Minibinder mutations at a site on threonylcarbamoyl-AMP synthase

This site on threonylcarbamoyl-AMP synthase from Bacteroidota posed a problem of mixed chemistry. Its strands carried isoleucine, valine and leucine, which favor nonpolar partners, while among and around them lay acidic and basic side chains, which are costly to strip of water unless a polar partner replaces it. A 94-residue minibinder had to accommodate both. All structures and outcomes described here were computed from a model, and although plausible, none was checked by experiment.

Target sequence: MLLKIHPEDPPQRQINKIVEILNDGGIVIIPTDSVYAFAANPFNKSAVEKISRIKKIDFNKATFSFLGSNLSILSEYTKPIPNEIFRLMKSVLPGPYTFILPINNKIPKILENRRKTIGIRIPDNKIVHAIVDTIGHPIVSSSIKVNDQIGNEYISDPELIYEMYMDIVDAVIDGGPGGLIPSTIIDATGEIPVLVRKGAGPVNFLDLLDEGENI

Starting binder sequence: SVKEFLKRIEKIYNQYFKNKDYKEISELVEKLIKIIKEGKIKELKEEYQKYIDDLKELAKTAKLSRKDRRRLLAIIQLLKRILAEDEGYSPDNY

Backbone model:
Amino acid sequence: MLLKIHPEDPPQRQINKIVEILNDGGIVIIPTDSVYAFAANPFNKSAVEKISRIKKIDFNKATFSFLGSNLSILSEYTKPIPNEIFRLMKSVLPGPYTFILPINNKIPKILENRRKTIGIRIPDNKIVHAIVDTIGHPIVSSSIKVNDQIGNEYISDPELIYEMYMDIVDAVIDGGPGGLIPSTIIDATGEIPVLVRKGAGPVNFLDLLDEGENI
Amino acid sequence: SVKEFLKRIEKIYNQYFKNKDYKEISELVEKLIKIIKEGKIKELKEEYQKYIDDLKELAKTAKLSRKDRRRLLAIIQLLKRILAEDEGYSPDNY
């Protein structure tokens, strides 16, 4: 199903339908503040496994993200966040950043990898915030990356995404054109954050880190 | 990528630690760089992890300025990132 949702004022009845699909173990393709992503209820094992099969991810090396609307809900699933890391997160979130953080025992077992880490995101996207606020917990996500021979890696057009995935997923949200640059990824598992991938989020803090400065 | 992380490690190491009065730190970092450059992380994974653990202990116990301690912690985190990527933790799947 292709569901067009207003990106600035998502109607609650449409959000309720998406949450119902997620709670029934469905896979939904969602807009973010970077590229479009697969999303599932993290507590539904078969849904998480289906995303892994679609993306051909080894379960032991899973690099999924939790999407939330605020740090309070997300921090329930991570080890305590060091003050410098927390300040960095507050300074750039909501925004197109993925922070890799160590997990705690509340993480569903299907999402636990050998390194005991998860990606944490608060996208600047009102549809994502409405979904998370309605479902009452984070949702799990993984970016849609295509590997064609021409070098196109991401798809901006939700109608094209629907045509590609309509037989594989339960819904596609048309929230408008998606980004073509994925999120900036920061490894925040230690005292010092380090850049893993420069993406859509600016990384002005790197110069400070290289000089040994506080962020 | 492993190459990008190694380049950043070498930049910090060469500027602030190499040929300085940090002999134990320098020996450990150079051993780790050698393992990475020879492509032997999987073969020498236990040694690689041990040298990281030794560097973490030196970050706590060695006489370092606040800035040099933070630079060493950055090197340590980049070394841990290299291990994660060698184990197949791809950034493309987040």
């Amino acid at each position: 199903m292709l569901l067009k949702i207003h990106p600035e004022d998502p109607p609650q009845r449409q959000i309720n339908k998406i949450v119902e699909i997620l709670n029934d173990g469905g896979i939904v393709i969602i807009p973010t503040d970077s590229v479009y992503a697969f999303a599932a209820n993290p507590f539904n094992k078969s849904a998480v496994e289906k995303i892994s099969r679609i993306k051909k991810i080894d379960f032991n090396k899973a690099t999924f993200s939790f999407l939330g609307s605020n740090l309070s809900i997300l921090s329930e699933y991570t080890k305590p966040i060091p003050n410098e890391i927390f300040r960095l997160m507050k300074s750039v979130l909501p925004g197109p950043y993925t922070f890799i953080l160590p997990i705690n025992n509340k993480i569903p077992k299907i999402l636990e990898n050998r390194r005991k880490t998860i990606g944490i995101r608060i996208p600047d996207n009102k549809i994502v915030h409405a979904i998370v606020d309605t479902i009452g917990h984070p949702i799990v996500s993984s970016s849609i990356k295509v590997n064609d021979q021409i070098g196109n890696e991401y798809i901006s057009d939700p109608e094209l995404i629907y045509e590609m995935y309509m037989d594989i997923v339960d819904a596609v949200i048309d929230g408008g054109p998606g980004g073509l640059i994925p999120s900036t990824i920061i490894d925040a598992t230690g005292e010092i954050p380090v850049l893993v991938r420069k993406g859509a989020g600016p990384v002005n803090f790197l110069d400070l880190l290289d000089e040994g400065e506080n962020i | 990528s492993v190459k990008e992380f190694l380049k950043r490690i070498e930049k910090i190491y060469n500027q602030y630690f190499k040929n300085k009065d940090y002999k134990e730190i320098s020996e450990l970092v150079e051993k780790l760089i050698k393992i990475i450059k020879e492509g032997k992380i999987k073969e020498l994974k236990e040694e690689y992890q041990k040298y990281i653990d030794d560097l973490k202990e030196l970050a706590k116990t060695a006489k370092l300025s606040r800035k040099d301690r933070r630079r060493l912690l950055a090197i340590i985190q980049l070394l841990k990132r290299i291990l994660a990527e060698d184990e197949g933790y791809s950034p493309d799947n987040y």

The starting binder met the target mainly through helix 4 and the C-terminal loop after it, with further contacts from helix 1. Each mutant was made from the current lead, meaning the best design up to that point, and compared with it. All mutations were in the binder.

1. With methionine in place of Arg66 and valine in place of Leu73, the predicted interaction lost strength against the starting design. In helix 4, Arg66 had hydrogen-bonded to target Asn214, whereas methionine, whose side chain has no donor, found no lasting partner. Valine still lay against target Glu191 and Ile192. Elsewhere, binder Asp92 lost its salt bridge to target Arg197. The effects of the two mutations could not be separated, and neither was kept.

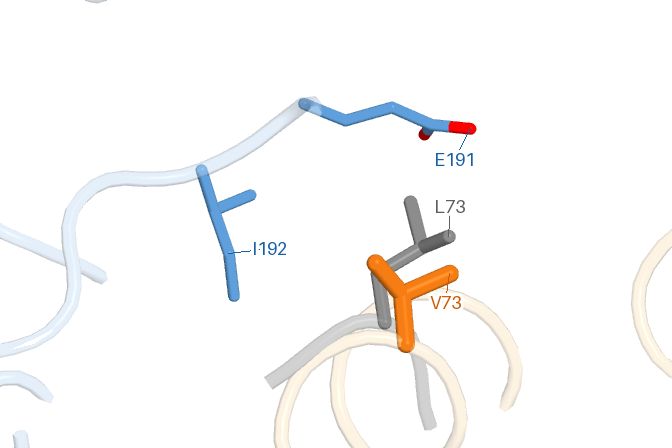
Valine in place of Leu73 beside target Glu191 and Ile192, with the old side chain gray, the new one orange and target residues blue. Dashes in these pictures mark polar contacts in a single prediction; the text goes by what most predictions agree on, which may be fewer bonds.

2. When the binder acquired histidine in place of Arg69 and valine in place of Leu73, the modelled complex was less stable. Histidine, shorter and mostly neutral, gave up the salt bridge from helix 4 to target Glu191, and valine now rested only on target Ile192. The pair was dropped. Sharing valine with the previous mutant suggested that leucine's extra reach mattered, though this was never tested alone.

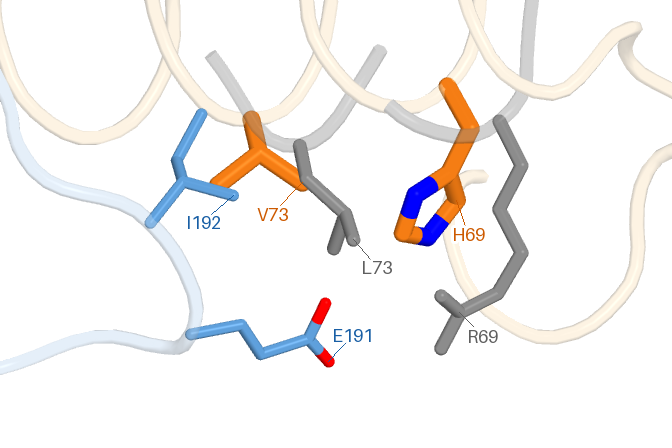
Histidine in place of Arg69 and valine in place of Leu73, with target Glu191 and Ile192.

3. The next mutant carried asparagine in place of Asp92 and threonine in place of Asn93. Relative to the current lead, its predicted affinity was lowered. Neutralizing loop position 92 removed salt bridges to target Lys145 and Arg197. Threonine preserved the contacts with target Ile57 and Ser142 and added hydrogen bonds to target Lys55 and Thr63, but these apparently did not compensate. The lead stayed unchanged.

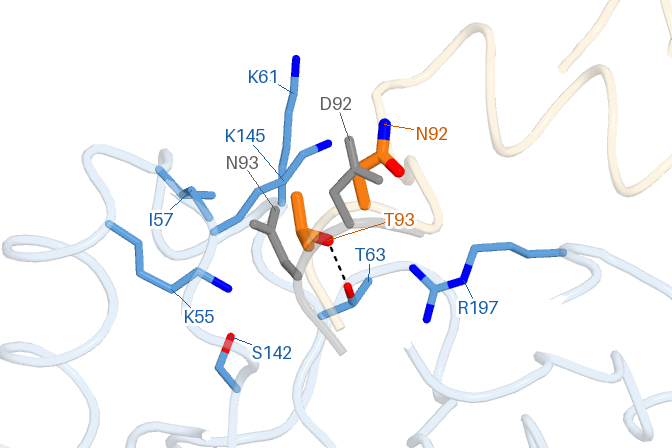
Asparagine in place of Asp92 and threonine in place of Asn93, near target Lys55, Thr63, Lys145 and Arg197.

4. With serine installed in place of Asn93 and glutamine in place of Tyr94, the binder was predicted to be inferior. The terminal tyrosine had nestled among target Thr63, Thr98, Ile100, Gly119 and Ile185, with backbone hydrogen bonds to target Thr63 and Ser143. Glutamine only grazed target Lys55 and Arg197, and serine held no steady contact. Losing the aromatic ring probably unseated the tail, although serine may have contributed. Both were discarded.

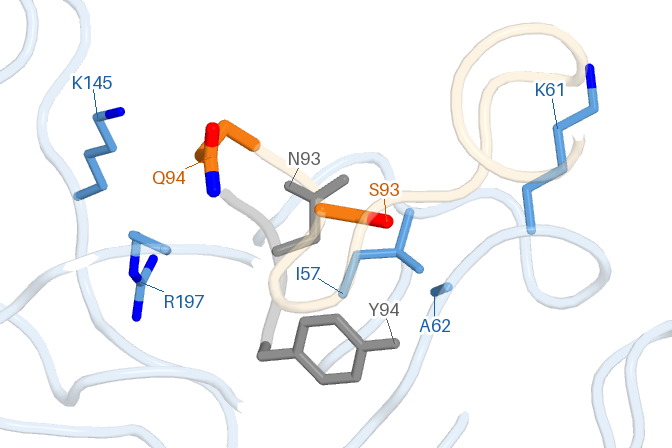
Serine in place of Asn93 and glutamine in place of Tyr94, with the old binder overlaid on the new pose near target Ile57, Lys145 and Arg197.

5. Lysine in place of Arg81 yielded a far looser binder in the model. From helix 4, arginine had lain against target Asp187 and Val196 and formed a salt bridge with the aspartate. Lysine did all the same things, so the contacts did not explain the large loss. Preserving the charge was evidently not enough, and lysine was rejected.

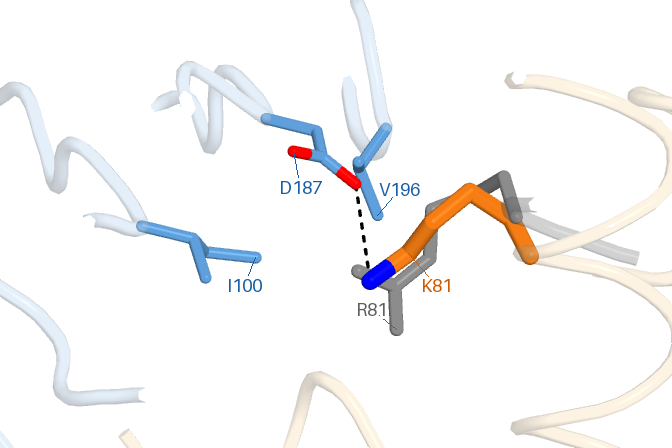
Lysine in place of Arg81, with target Ile100, Asp187 and Val196.

6. With arginine in place of Lys67 and leucine in place of Arg81, the computed interaction gained strength over the current lead. Position 67 in helix 4 lost its contact with target Gly212 and its salt bridge to target Glu213. Leucine gave up the ion pair with target Asp187 but still covered that residue and target Val196, while binder Tyr94 gained contact with target Phe64. A compact nonpolar side chain plausibly suited this partly hydrophobic spot better than arginine or lysine, though neither mutation was isolated. Both were carried forward.

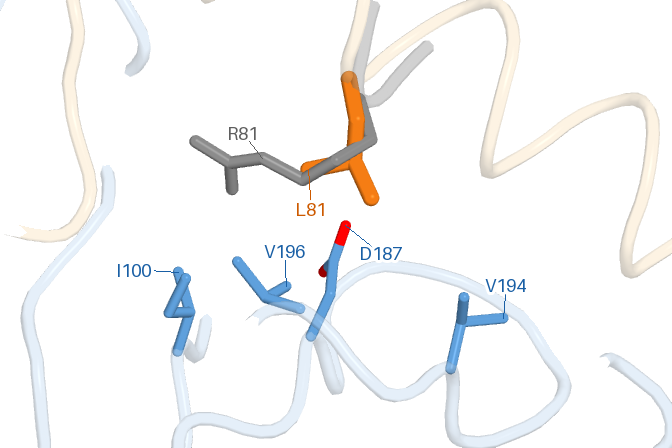
Leucine in place of Arg81, with target Ile100, Asp187, Val194 and Val196.

7. Once the binder acquired phenylalanine in place of Pro91, the complex was predicted to be more stable. In the current lead, this loop proline had rested on target Val196. Phenylalanine kept that contact and also reached target Ile100, probably burying more of the nonpolar strand surface. This mutation, tested alone, joined the lead.

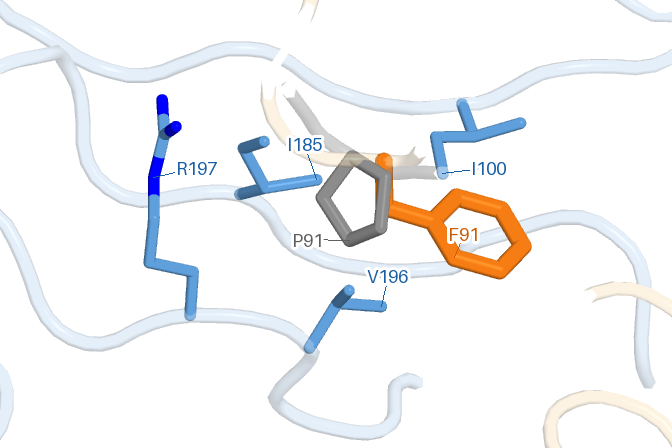
Phenylalanine in place of Pro91, with target Ile100, Ile185, Val196 and Arg197.

8. Another mutant combined leucine in place of Arg67 with lysine in place of Gly88. Its expected affinity was neither appreciably raised nor lowered. Position 67 had no steady partner before or after, and loop position 88 merely brushed target Lys61 in both forms, which may explain the tolerance. Hydrogen bonds elsewhere in the tail were both gained and lost. Neither mutation was retained.

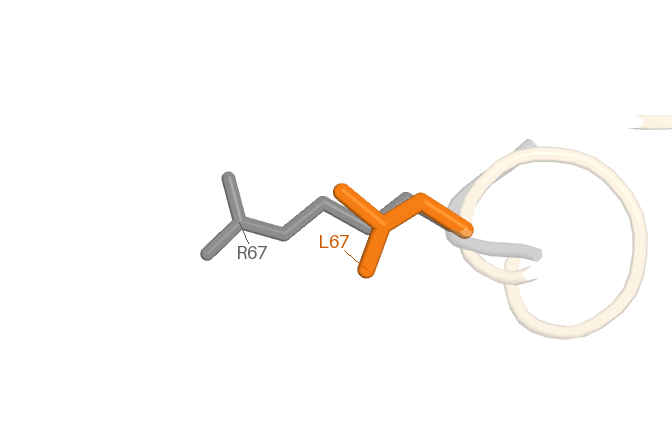
Leucine in place of Arg67, with no target residue near enough to be drawn.

9. With glutamine in place of Tyr89 and tyrosine in place of Asp92, the binder proved inferior in the model. Tyr89 had lain against target Lys61, Asn113 and Arg115 and hydrogen-bonded to nearby target backbone, whereas glutamine only skimmed that surface. Tyrosine at 92 forfeited the salt bridge to target Arg197 without finding firm packing. Either loss could have mattered, and the pair was set aside.

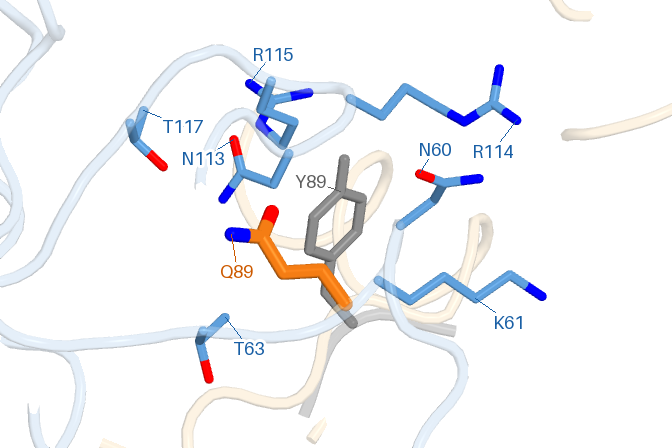
Glutamine in place of Tyr89, near target Asn60, Lys61, Asn113, Arg114 and Arg115.

10. Asparagine in place of Arg8 and lysine in place of Ala74 yielded a binder predicted to be about equivalent to the current lead. In helix 1, asparagine lost arginine's contacts with target Leu195 and its salt bridge to target Asp210. In helix 4, where alanine had hardly reached the target, Lys74 paired with that same aspartate, as did binder Arg70. The new ion pairs may have offset the loss. The lead was left as it was.

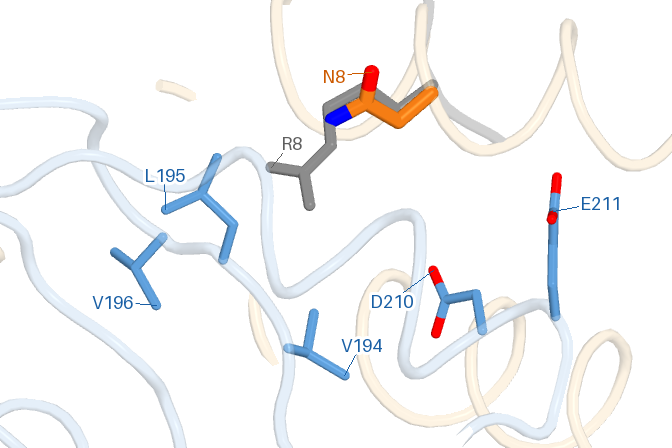
Asparagine in place of Arg8, near target Leu195, Val196 and Asp210.

11. With glutamate in place of Arg67 and aspartate in place of Arg70, the modelled interaction lost strength against the current lead. Position 67 remained without a partner. Arg70 had formed a salt bridge with target Glu84 and leaned on target Ile192, but the short aspartate lost the bridge and scarcely reached the isoleucine. Reversing charges beside an acidic part of the target probably added repulsion. Both mutations were dropped.

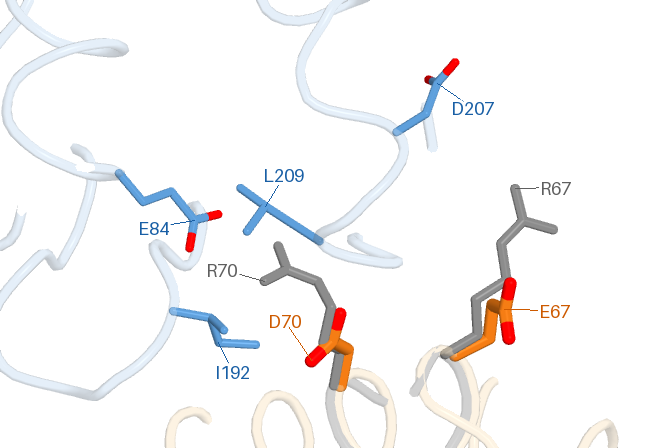
Glutamate in place of Arg67 and aspartate in place of Arg70, with target Glu84, Ile192, Asp207 and Leu209.

12. When the binder acquired aspartate in place of Ser90 and asparagine in place of Asp92, the computed complex was more stable. Position 90 lost its backbone hydrogen bond to target Thr63, and position 92 exchanged its salt bridge with target Arg197 for backbone hydrogen bonds to target Lys145 and Arg197. Binder Asn93 gained hydrogen bonds to target Lys55 and Thr63. Asn92 had also appeared in the weaker mutant 3, so its companion seemed to matter: here Asn93 remained, and Asp90 preserved the loop's negative charge near basic target residues. Both mutations were carried forward.

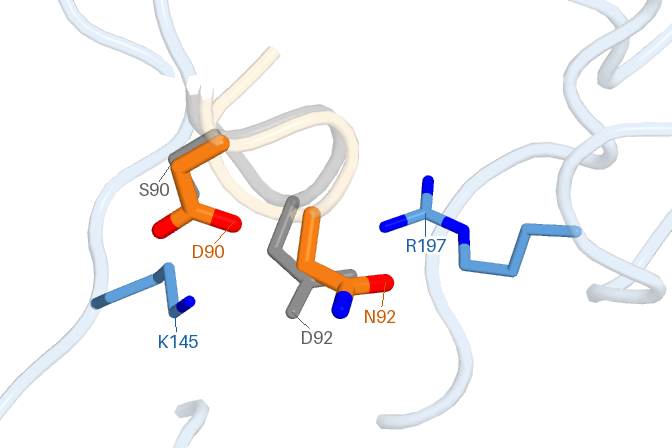
Aspartate in place of Ser90 and asparagine in place of Asp92, with target Lys145 and Arg197.

13. Asparagine in place of Lys11 left the predicted affinity about level with the current lead. Both side chains at this helix 1 position only grazed target Gly212 and Glu213. A salt bridge appeared between binder Arg71 and target Glu211 without evident benefit, and the mutation was not kept.

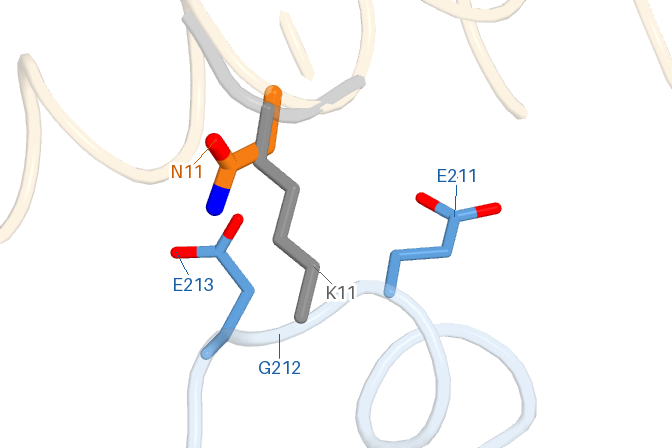
Asparagine in place of Lys11, with target Glu211, Gly212 and Glu213.

14. With serine installed in place of Tyr16, the binder was computed to be roughly equivalent. In the current lead, this helix 1 tyrosine had made only glancing contact with target Asp210, so little seemed to be lost when serine fell short of the target. Tyrosine stayed.

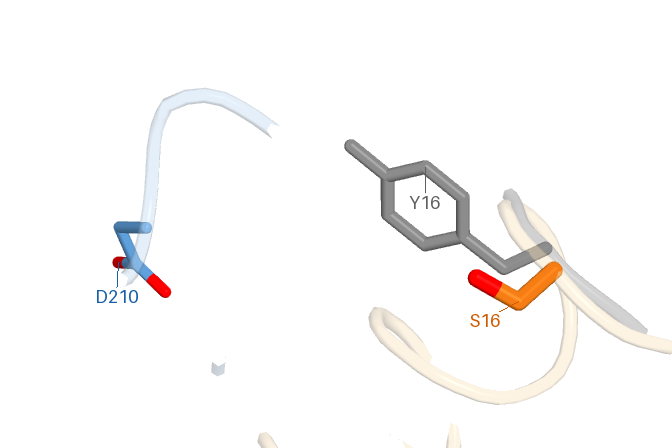
Serine in place of Tyr16, with target Asp210.

15. Tryptophan in place of Leu81 and aspartate in place of Gly88 yielded a binder predicted to be far looser. Tryptophan kept leucine's contacts, reached target Ile100 and Arg115, and hydrogen-bonded to target Asp187. Asp88 formed a salt bridge with target Lys61, which glycine had only brushed. However, binder Phe91 came away from target Ile100, and binder Asn92 and Asn93 lost backbone hydrogen bonds to target Arg197 and Thr63, respectively. The bulky indole may have crowded the tail, although the loss of glycine's flexibility could also have distorted it. Neither mutation was kept.

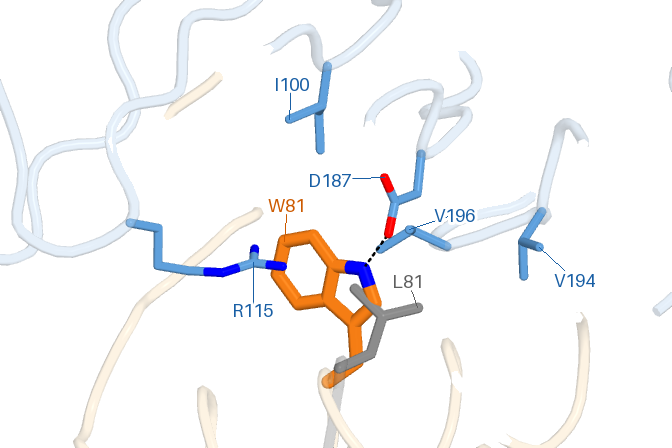
Tryptophan in place of Leu81, with target Ile100, Arg115, Asp187, Val194 and Val196.

The best design overall was mutant 12, which differed from the start by carrying Arg67, Leu81, Asp90, Phe91 and Asn92. It was predicted to bind far better than the starting design, and its interface was modelled with confidence.

Final binder sequence: SVKEFLKRIEKIYNQYFKNKDYKEISELVEKLIKIIKEGKIKELKEEYQKYIDDLKELAKTAKLSRRDRRRLLAIIQLLKLILAEDEGYDFNNY

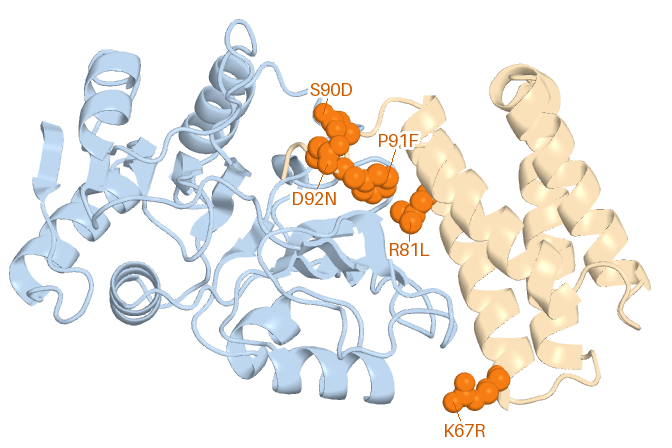
The whole final complex, with the target pale blue, the binder pale orange and side chains that differ from the start as orange spheres.

The predictions favored a binder with an aromatic tail: Tyr89 against target Lys61, Asn113 and Arg115, Phe91 across target Ile100 and Val196, and Tyr94 among target Phe64, Thr98, Ile100 and Ile185. Of these, only Phe91 had its benefit isolated. Between the rings, they favored Asp90 together with Asn92, and Asn93 left in place, with the backbone of the asparagines hydrogen-bonding to the target.

On helix 4, the favored design placed leucines at 73 and 81 over target Ile192 and Val196, and arginines at 69 and 70 opposite target Glu191 and Glu84. Peripheral binder positions 11, 16 and 67 appeared tolerant. The predictions argued against lysine at 81 and, less certainly because the mutations came in pairs, against tryptophan there, valine at 73, glutamine for either tail tyrosine, and removal or reversal of the positive charge at 69 and 70.